The starting design is a nanobody that lays its CDR1 and CDR2 loops against the strands and neighboring loops of its target, a PadR family transcriptional regulator from Actinomycetes.

Target: MEDNDQRWPSAWVRAGLDLAILSALQGDALHGYAIASRLEAAGLGRPKGGSLYPTLAKLEQAGFVEAGWLPGESGPGRKAYILTTSGREERTRLAASWRALSEALVALGSSGQPAGTQAQGEGVGR

Starting design: QVQLVESGGGLVQPGRSLRLSCAASGYISSRGQRAWYRQAPGKQRELVASIIGEDTTGYADSVKGRFTISRDNGKNTVYLQMNSLKPEDTAVYYCNVGRNDYWGQGTQVTVSS

Predicted structure:
Amino acid sequence: MEDNDQRWPSAWVRAGLDLAILSALQGDALHGYAIASRLEAAGLGRPKGGSLYPTLAKLEQAGFVEAGWLPGESGPGRKAYILTTSGREERTRLAASWRALSEALVALGSSGQPAGTQAQGEGVGR
Amino acid sequence: QVQLVESGGGLVQPGRSLRLSCAASGYISSRGQRAWYRQAPGKQRELVASIIGEDTTGYADSVKGRFTISRDNGKNTVYLQMNSLKPEDTAVYYCNVGRNDYWGQGTQVTVSS
Repeated sequence: MEDNDQRWPSAWVRAGLDLAILSALQGDALHGYAIASRLEAAGLGRPKGGSLYPTLAKLEQAGFVEAGWLPGESGPGRKAYILTTSGREERTRLAASWRALSEALVALGSSGQPAGTQAQGEGVGR
Repeated sequence: QVQLVESGGGLVQPGRSLRLSCAASGYISSRGQRAWYRQAPGKQRELVASIIGEDTTGYADSVKGRFTISRDNGKNTVYLQMNSLKPEDTAVYYCNVGRNDYWGQGTQVTVSS
């Protein structure tokens, strides 16, 4: 397993890859390599082609992404990808879900904590 | 169901310009691909120009610098501006829209002295 430029465990990044790809596409159309570069710049590492392209195909099949074929200057051309309307909605939903998951995971550890931590008394709010 | 109607073809002398239009009836994605293909007698249909998203365009080498694809989503129309036409540009030009593979009937462009 090659270490890449990534801040988080690979399992976490894989779990969030749908959201990461949809988020990278919020602007104009991107080729697959540009999507990978944006993920890398965000600290998520550069996804391997064997992970990126099957996920793009899944998102396309679900109707969240569309692809178009652009003619190449000296070859057969390249695919570019955009979000659909439902893709933008799905990104918003996933972003909220990931935020809620993060909050739930952190909060789970707080309900039995000793009185020495910040602020909250034990009790009902737990 | 989407219908595509190409217009703007014709007979012109080399060096002249034409502007092709493709008007769509029915719903098509505002950001999806629009493309122009052409087919000369005895040749395979080739992708000439495409646009996806707002401004992402691509052109075949044989037309780069001479042809410009553009879109007007308000009119549900895609255009191909063809400048400095050459006899080798003679073909039937077809409009193509999106993932659903809609095609027009084509418009003839003939470049001849």

Numbering is sequential along each chain, with no antibody scheme. Binder Gln33 and Ser50 hydrogen-bond to the backbone of target Trp69, while binder Leu47 rests on target Trp69 and Pro71, and binder Ile52 on target Gly68, Leu70 and Ile82. Binder Glu54 and Asp55 lie near target Asp28, and binder Arg99 forms a salt bridge with target Glu60.

All structures and binding changes here come from a computational model, not from measurement. Each round swaps binder residues in the working design, the best so far.

## Round 1

Ser50 bonds to target Trp69, and Asp55 makes a backbone hydrogen bond to the like-charged target Asp28. What do Ser50→Leu and Asp55→Arg do?

Result: The pair brings a large predicted loss. No reliable pose emerges, and the two effects cannot be separated.

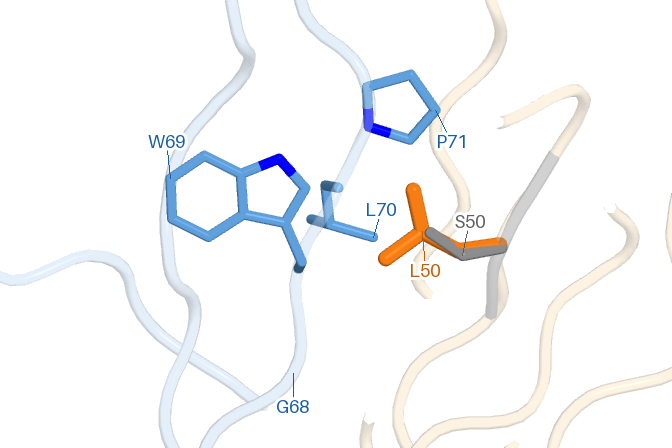
Ser50→Leu overlaid on the earlier pose near target Trp69 and Leu70, with the old side chain gray, the new orange and target residues blue. Throughout, dashed lines are the polar contacts of just the one model drawn; the text goes by what most predictions agree on, which may be fewer bonds.

## Round 2

Arg31 in CDR1 sits near another positive charge, target Arg88. How does Arg31→Ile fare?

Result: It is predicted to be neutral and is not kept. Ile31 only grazes target Glu66, so any relief from repulsion seems to count for little.

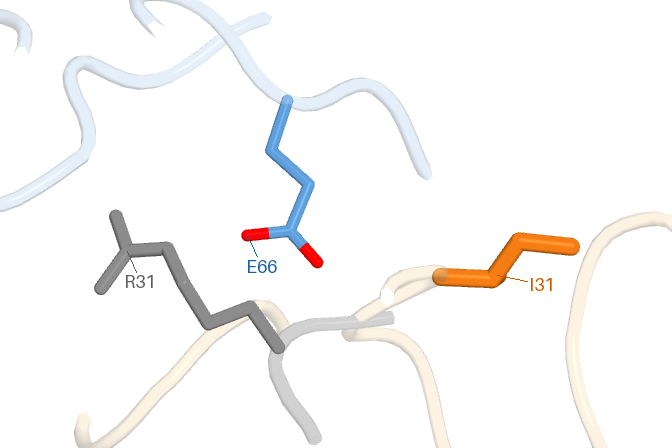
Arg31→Ile in the new pose, beside target Glu66.

## Round 3

Ser50 and Asp55 bond to target Trp69 and Asp28, respectively. What follows from Ser50→Arg with Asp55→Ser?

Result: They are computed to be strongly unfavorable, leaving the binder's placement uncertain. Arginine may be too big for serine's spot, though either swap could be responsible.

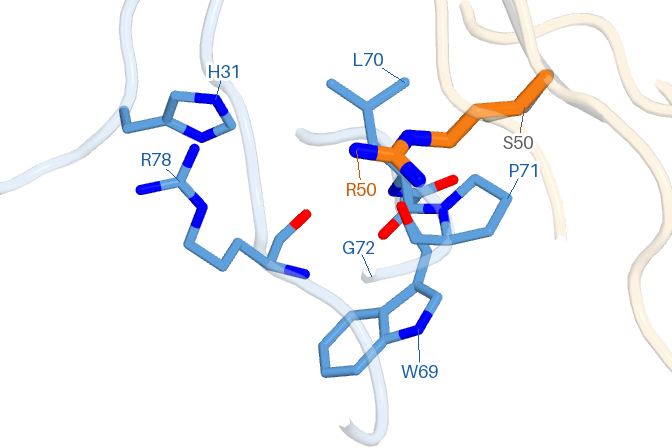
Ser50→Arg overlaid on the earlier pose near target Trp69, Pro71 and Arg78.

## Round 4

Gln33 in CDR1 lies against target Gly68 and Trp69, bonding to the latter's backbone. What does Gln33→Leu do?

Result: It is predicted to be beneficial and joins the working design. Leu33 still covers target Gly68, and its backbone now hydrogen-bonds to target Glu66. This new fit against the strand may outweigh the loss of its target Trp69 contacts and of binder Ile52's packing with target Leu70.

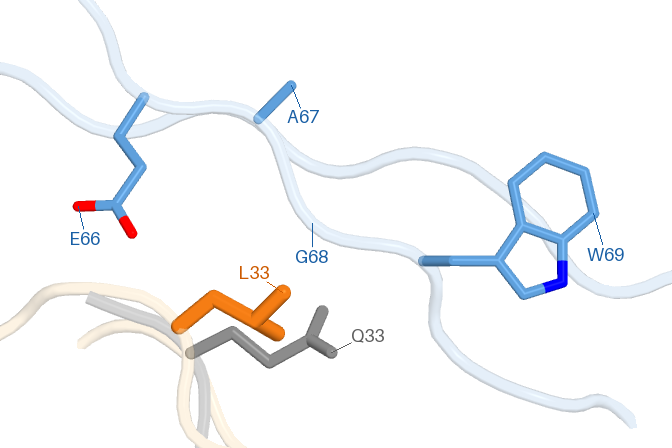
Gln33→Leu along target Glu66 to Trp69.

## Round 5

Ser29 in CDR1 brushes target Glu66, while Ile52 in CDR2 nestles against target Ala29, Ala80 and Ile82. What about Ser29→Phe with Ile52→Leu?

Result: A large loss is predicted, without a dependable pose. Added bulk or altered branching could be the cause.

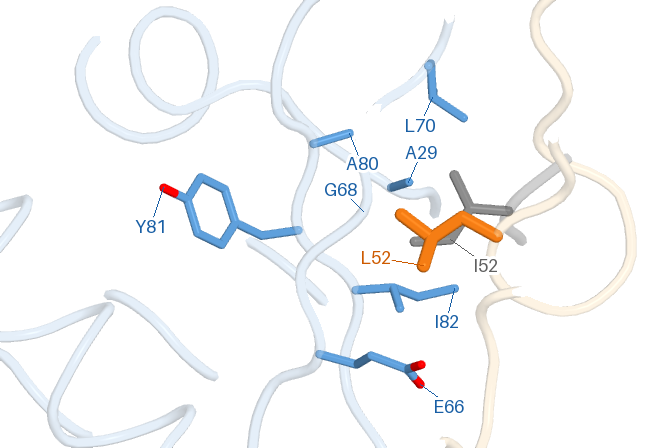
Ile52→Leu among target Ala29, Ala80 and Ile82.

## Round 6

Leu33 covers target Gly68 and bonds through its backbone to target Glu66. How does Leu33→Glu compare?

Result: It is predicted to be highly deleterious. The pose is unresolved, but a negative charge near target Glu66 is plausibly repelled.

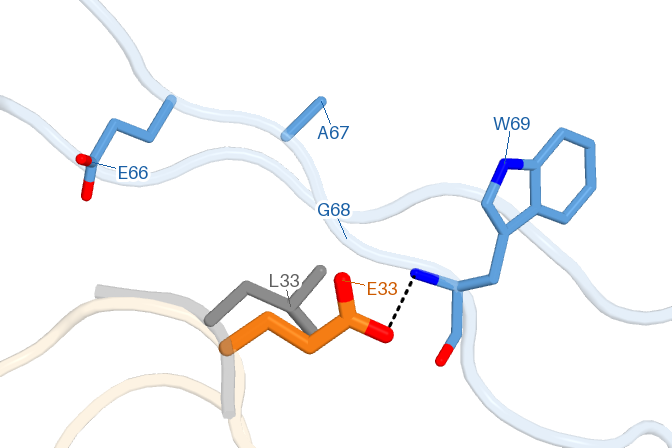
Leu33→Glu beside target Glu66 and Gly68.

## Round 7

Ser29 has only slight contact with target Glu66. What happens when Ser29→Ala removes its hydroxyl?

Result: The predicted loss is large, and no clear pose remains. So slight a contact does not explain this; perhaps the hydroxyl helps shape CDR1.

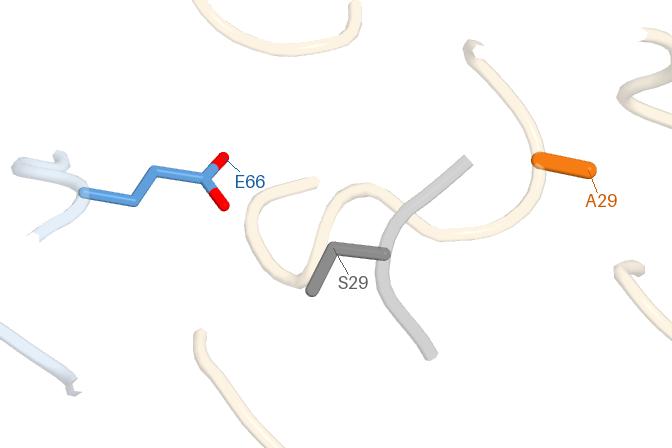
Ser29→Ala overlaid on the earlier pose near target Glu66.

## Round 8

In CDR2, Thr56 skims target Asp28, Ala29 and Leu70, and Gly58 skims target Leu70 and Pro71. What do Thr56→Tyr and Gly58→Leu bring?

Result: The pair is computed to be very unfavorable and cannot be placed reliably. There may be too little room for one or both larger side chains.

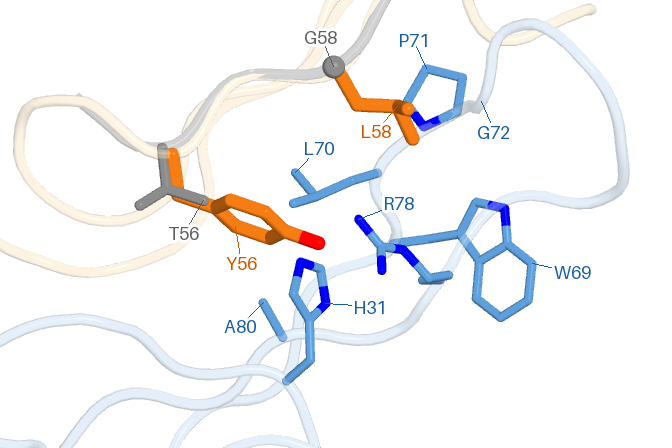
Thr56→Tyr and Gly58→Leu overlaid on the earlier pose near target Leu70 and Pro71.

## Round 9

In the working design, Arg31 leans on target Ile82, and Leu33 meets target Glu66 and Gly68. How do Arg31→Tyr and Leu33→Asn fare?

Result: They give a large predicted loss. Tyr31 lies against target Thr84 and Thr85 and hydrogen-bonds to the latter, while Asn33 keeps target Gly68 but loses the Glu66 bond. Binder Ile52 trades target Ala80 for Leu70, and binder Glu54 leaves target Asp28. The new contacts apparently fail to repay those lost.

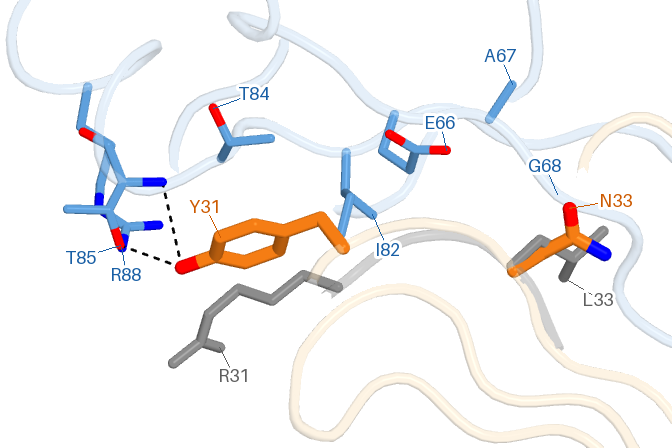
Arg31→Tyr and Leu33→Asn in the new pose, near target Gly68, Thr84 and Thr85.

## Round 10

Leu33 rests on target Gly68, and Ser50 bonds to the adjacent Trp69. What is the effect of Leu33→Phe with Ser50→Glu?

Result: The combination is predicted to be severely deleterious, with no trustworthy pose. Glutamate may be unable to replace serine's hydrogen bond, but neither swap is isolated.

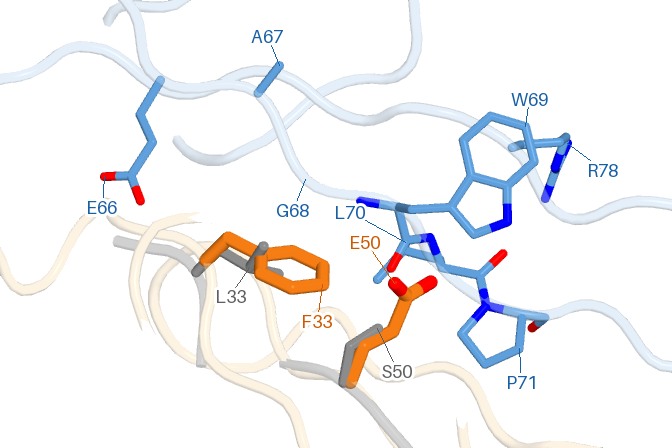
Leu33→Phe and Ser50→Glu overlaid on the earlier pose along target Glu66 to Pro71.

## Round 11

Arg31 contacts target Ile82, and Tyr59 in CDR2 grazes target Pro71 and Gly72. What comes of Arg31→Lys with Tyr59→Asp?

Result: A loss is predicted. Both new residues keep those contacts, but binder Leu47 in the framework slips off target Trp69, so the cost may be indirect.

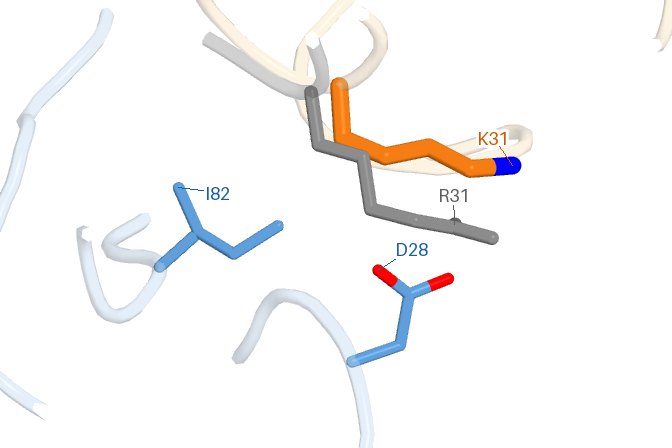
Arg31→Lys near target Asp28 and Ile82.

## Round 12

Arg31 lies on target Ile82, and its neighbor Gly32 just reaches target Glu66. What about Arg31→Met with Gly32→Tyr?

Result: This is computed to be strongly unfavorable, and the binding position is unclear. The loop may need arginine, glycine's flexibility, or both.

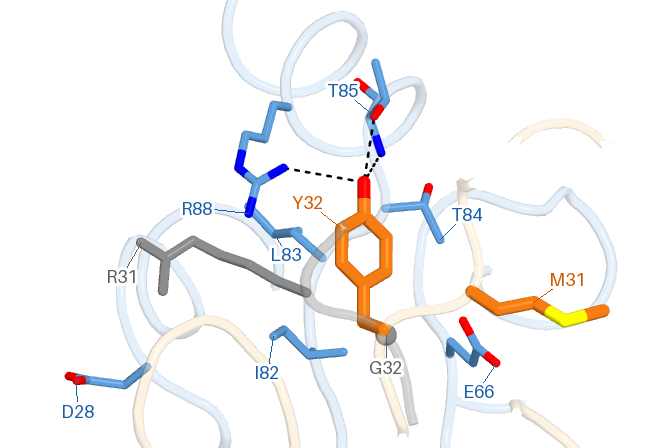
Arg31→Met and Gly32→Tyr near target Glu66, Ile82 and Thr85.

## Round 13

Ser29 lightly touches target Glu66. What does Ser29→Phe do alone?

Result: It causes a large predicted loss with no settled pose, enough to account for round 5 and leaving Ile52→Leu unjudged. Since alanine also fares badly, serine itself seems to matter.

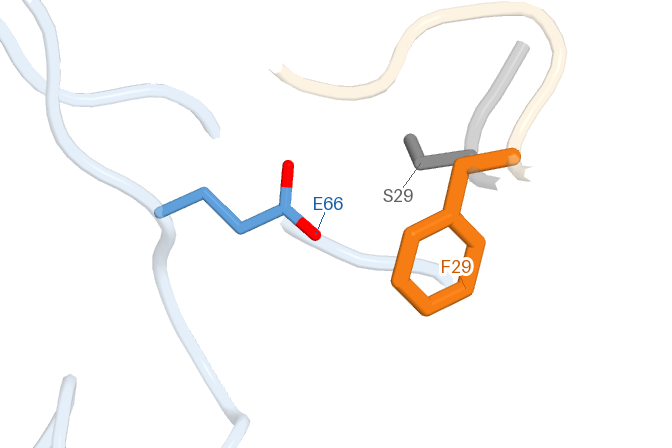
Ser29→Phe beside target Glu66.

## Round 14

With Leu33 present, Arg31 rests against target Ile82. How does Arg31→Ile fare in this setting?

Result: Neutral in round 2, it is now predicted to be highly deleterious, yielding no reliable pose. The binder may have come to depend on arginine's new contact.

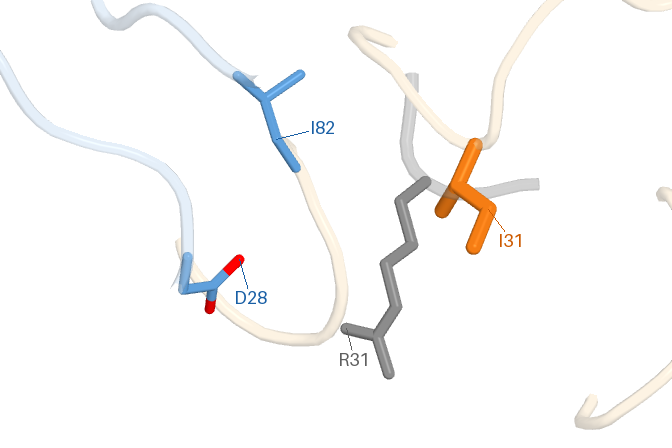
Arg31→Ile overlaid on the earlier pose near target Asp28 and Ile82.

## Round 15

Ile52 covers a nonpolar patch of target Ala29, Ala80 and Ile82. What does Ile52→Pro do?

Result: A large predicted loss follows, and the placement is doubtful. Proline probably reaches less of the patch and may distort the CDR2 backbone.

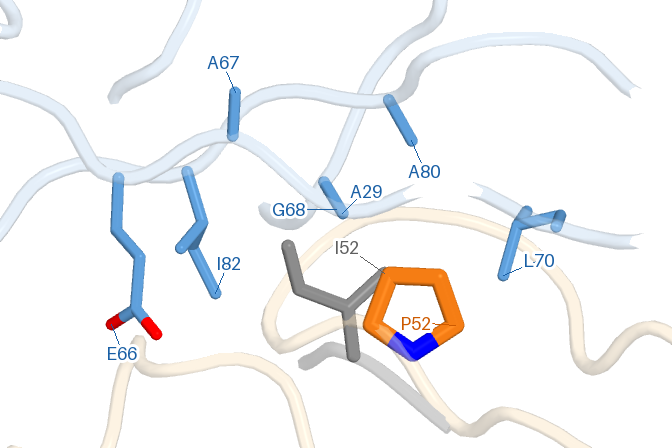
Ile52→Pro overlaid on the earlier pose near target Ala29, Ala80 and Ile82.

## Round 16

Ser50 bonds to target Trp69, while Gly53 in CDR2 brushes target Asp28 and Ile82. How do Ser50→Val and Gly53→Asn compare?

Result: They are computed to be very unfavorable, with no convincing pose. Valine lacks the bonding hydroxyl and asparagine may strain the turn; either could matter.

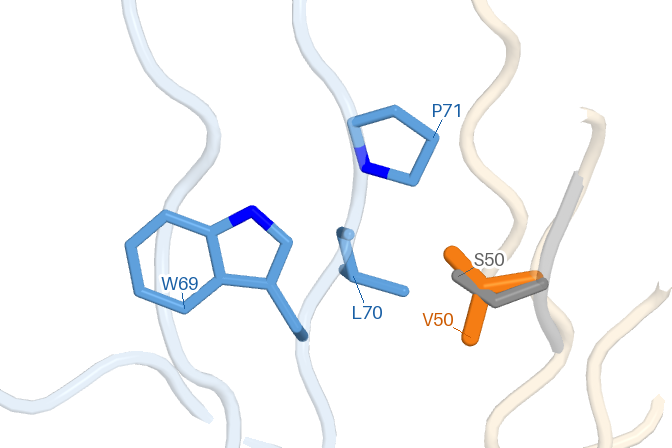
Ser50→Val overlaid on the earlier pose near target Trp69 to Pro71.

## Round 17

Ser50's hydroxyl meets the backbone of target Trp69. What does Ser50→Leu do by itself?

Result: It is predicted to be severely deleterious, enough to explain round 1. The pose is uncertain, but losing the hydrogen bond while adding bulk is the likely cause.

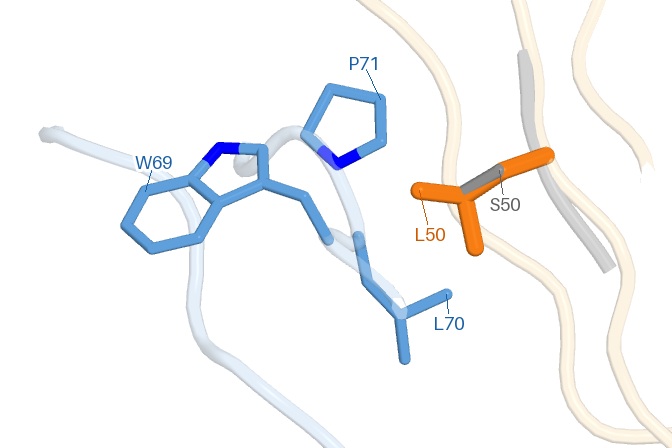
Ser50→Leu overlaid on the earlier pose near target Trp69 to Pro71.

## Round 18

Leu33 engages target Glu66 and Gly68, and Ile52 sits on target Ala29, Ala80 and Ile82. What follows from Leu33→Asn with Ile52→Phe?

Result: The pair is computed to be unfavorable, and the binder shifts. Asn33 bonds to target Trp69's backbone, and Phe52 lies over target Ala67, Gly68, Leu70 and Ile82. Binder Arg31 gains a salt bridge to target Glu66 and binder Tyr37 engages target Pro76, but binder Glu54 loses its bond to target Asp28. The shifted arrangement seems a poorer fit despite its new contacts.

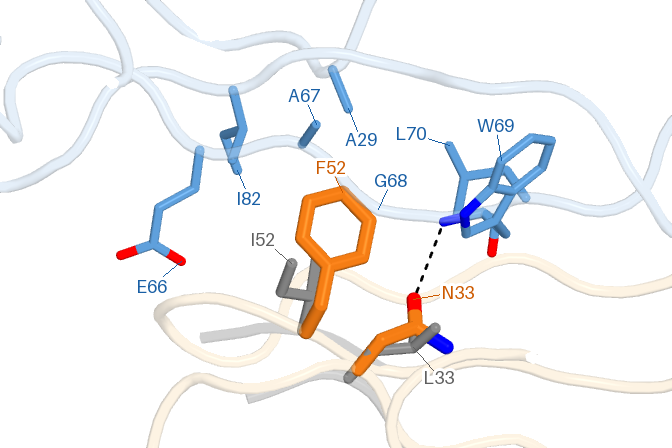
Leu33→Asn and Ile52→Phe in the new pose, near target Gly68, Trp69 and Ile82.

## Round 19

Leu33 meets target Glu66 and Gly68, while Glu54 in CDR2 bonds through its backbone to the like-charged target Asp28. What do Leu33→Trp and Glu54→Arg do?

Result: They bring a large predicted gain, and both are kept. Trp33 retains leucine's contacts and adds a hydrogen bond to target Trp69's backbone, presumably through its ring NH. Arg54 keeps the bond to target Asp28 without the repulsion, binder Asp55 no longer crowds that charge, and binder Ile52 regains target Leu70. Both swaps may contribute, but neither is tested alone.

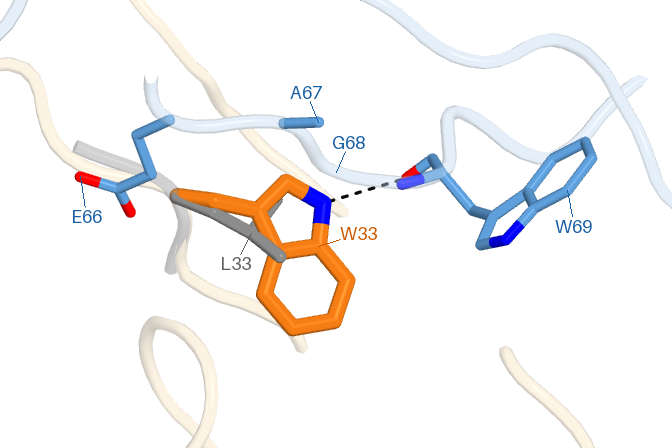
Leu33→Trp along target Glu66 to Trp69.

## What this target wants

The best design carries Gln33→Trp and Glu54→Arg, with a confidently modelled interface and a large predicted gain over the start.

Final design: QVQLVESGGGLVQPGRSLRLSCAASGYISSRGWRAWYRQAPGKQRELVASIIGRDTTGYADSVKGRFTISRDNGKNTVYLQMNSLKPEDTAVYYCNVGRNDYWGQGTQVTVSS

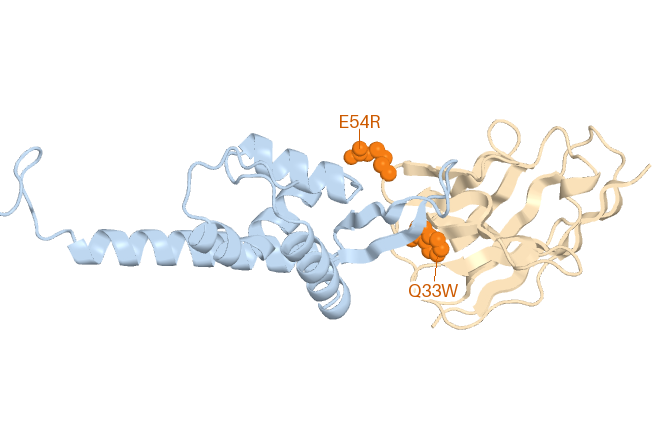
The final complex, with the target pale blue, the binder pale orange, and binder Trp33 and Arg54 as orange spheres.

The predictions favor a binder that follows the target strand from Glu66 to Leu70. At binder position 33, the best design uses tryptophan to cover target Gly68 and bond to Trp69, with its backbone holding Glu66. Position 50 appears to need a small hydroxyl side chain, and position 52 a nonpolar one such as isoleucine against target Leu70, Ala80 and Ile82. At position 54, arginine plausibly suits target Asp28 better than an acid does.

Around this core, binder Arg31 bonds to target Gly27's backbone, though it lies near target Arg88. Binder Leu47 covers target Trp69 and Pro71, binder Tyr59 pairs backbones with target Pro71, and binder Asp61 rests on target Glu73.

The predictions argue against an acid at binder position 33, bulk at 50, proline at 52, and replacing Ser29 or, once position 33 has changed, Arg31. Enlarging the binder's loop glycines also looks risky, although it is only tried alongside other swaps.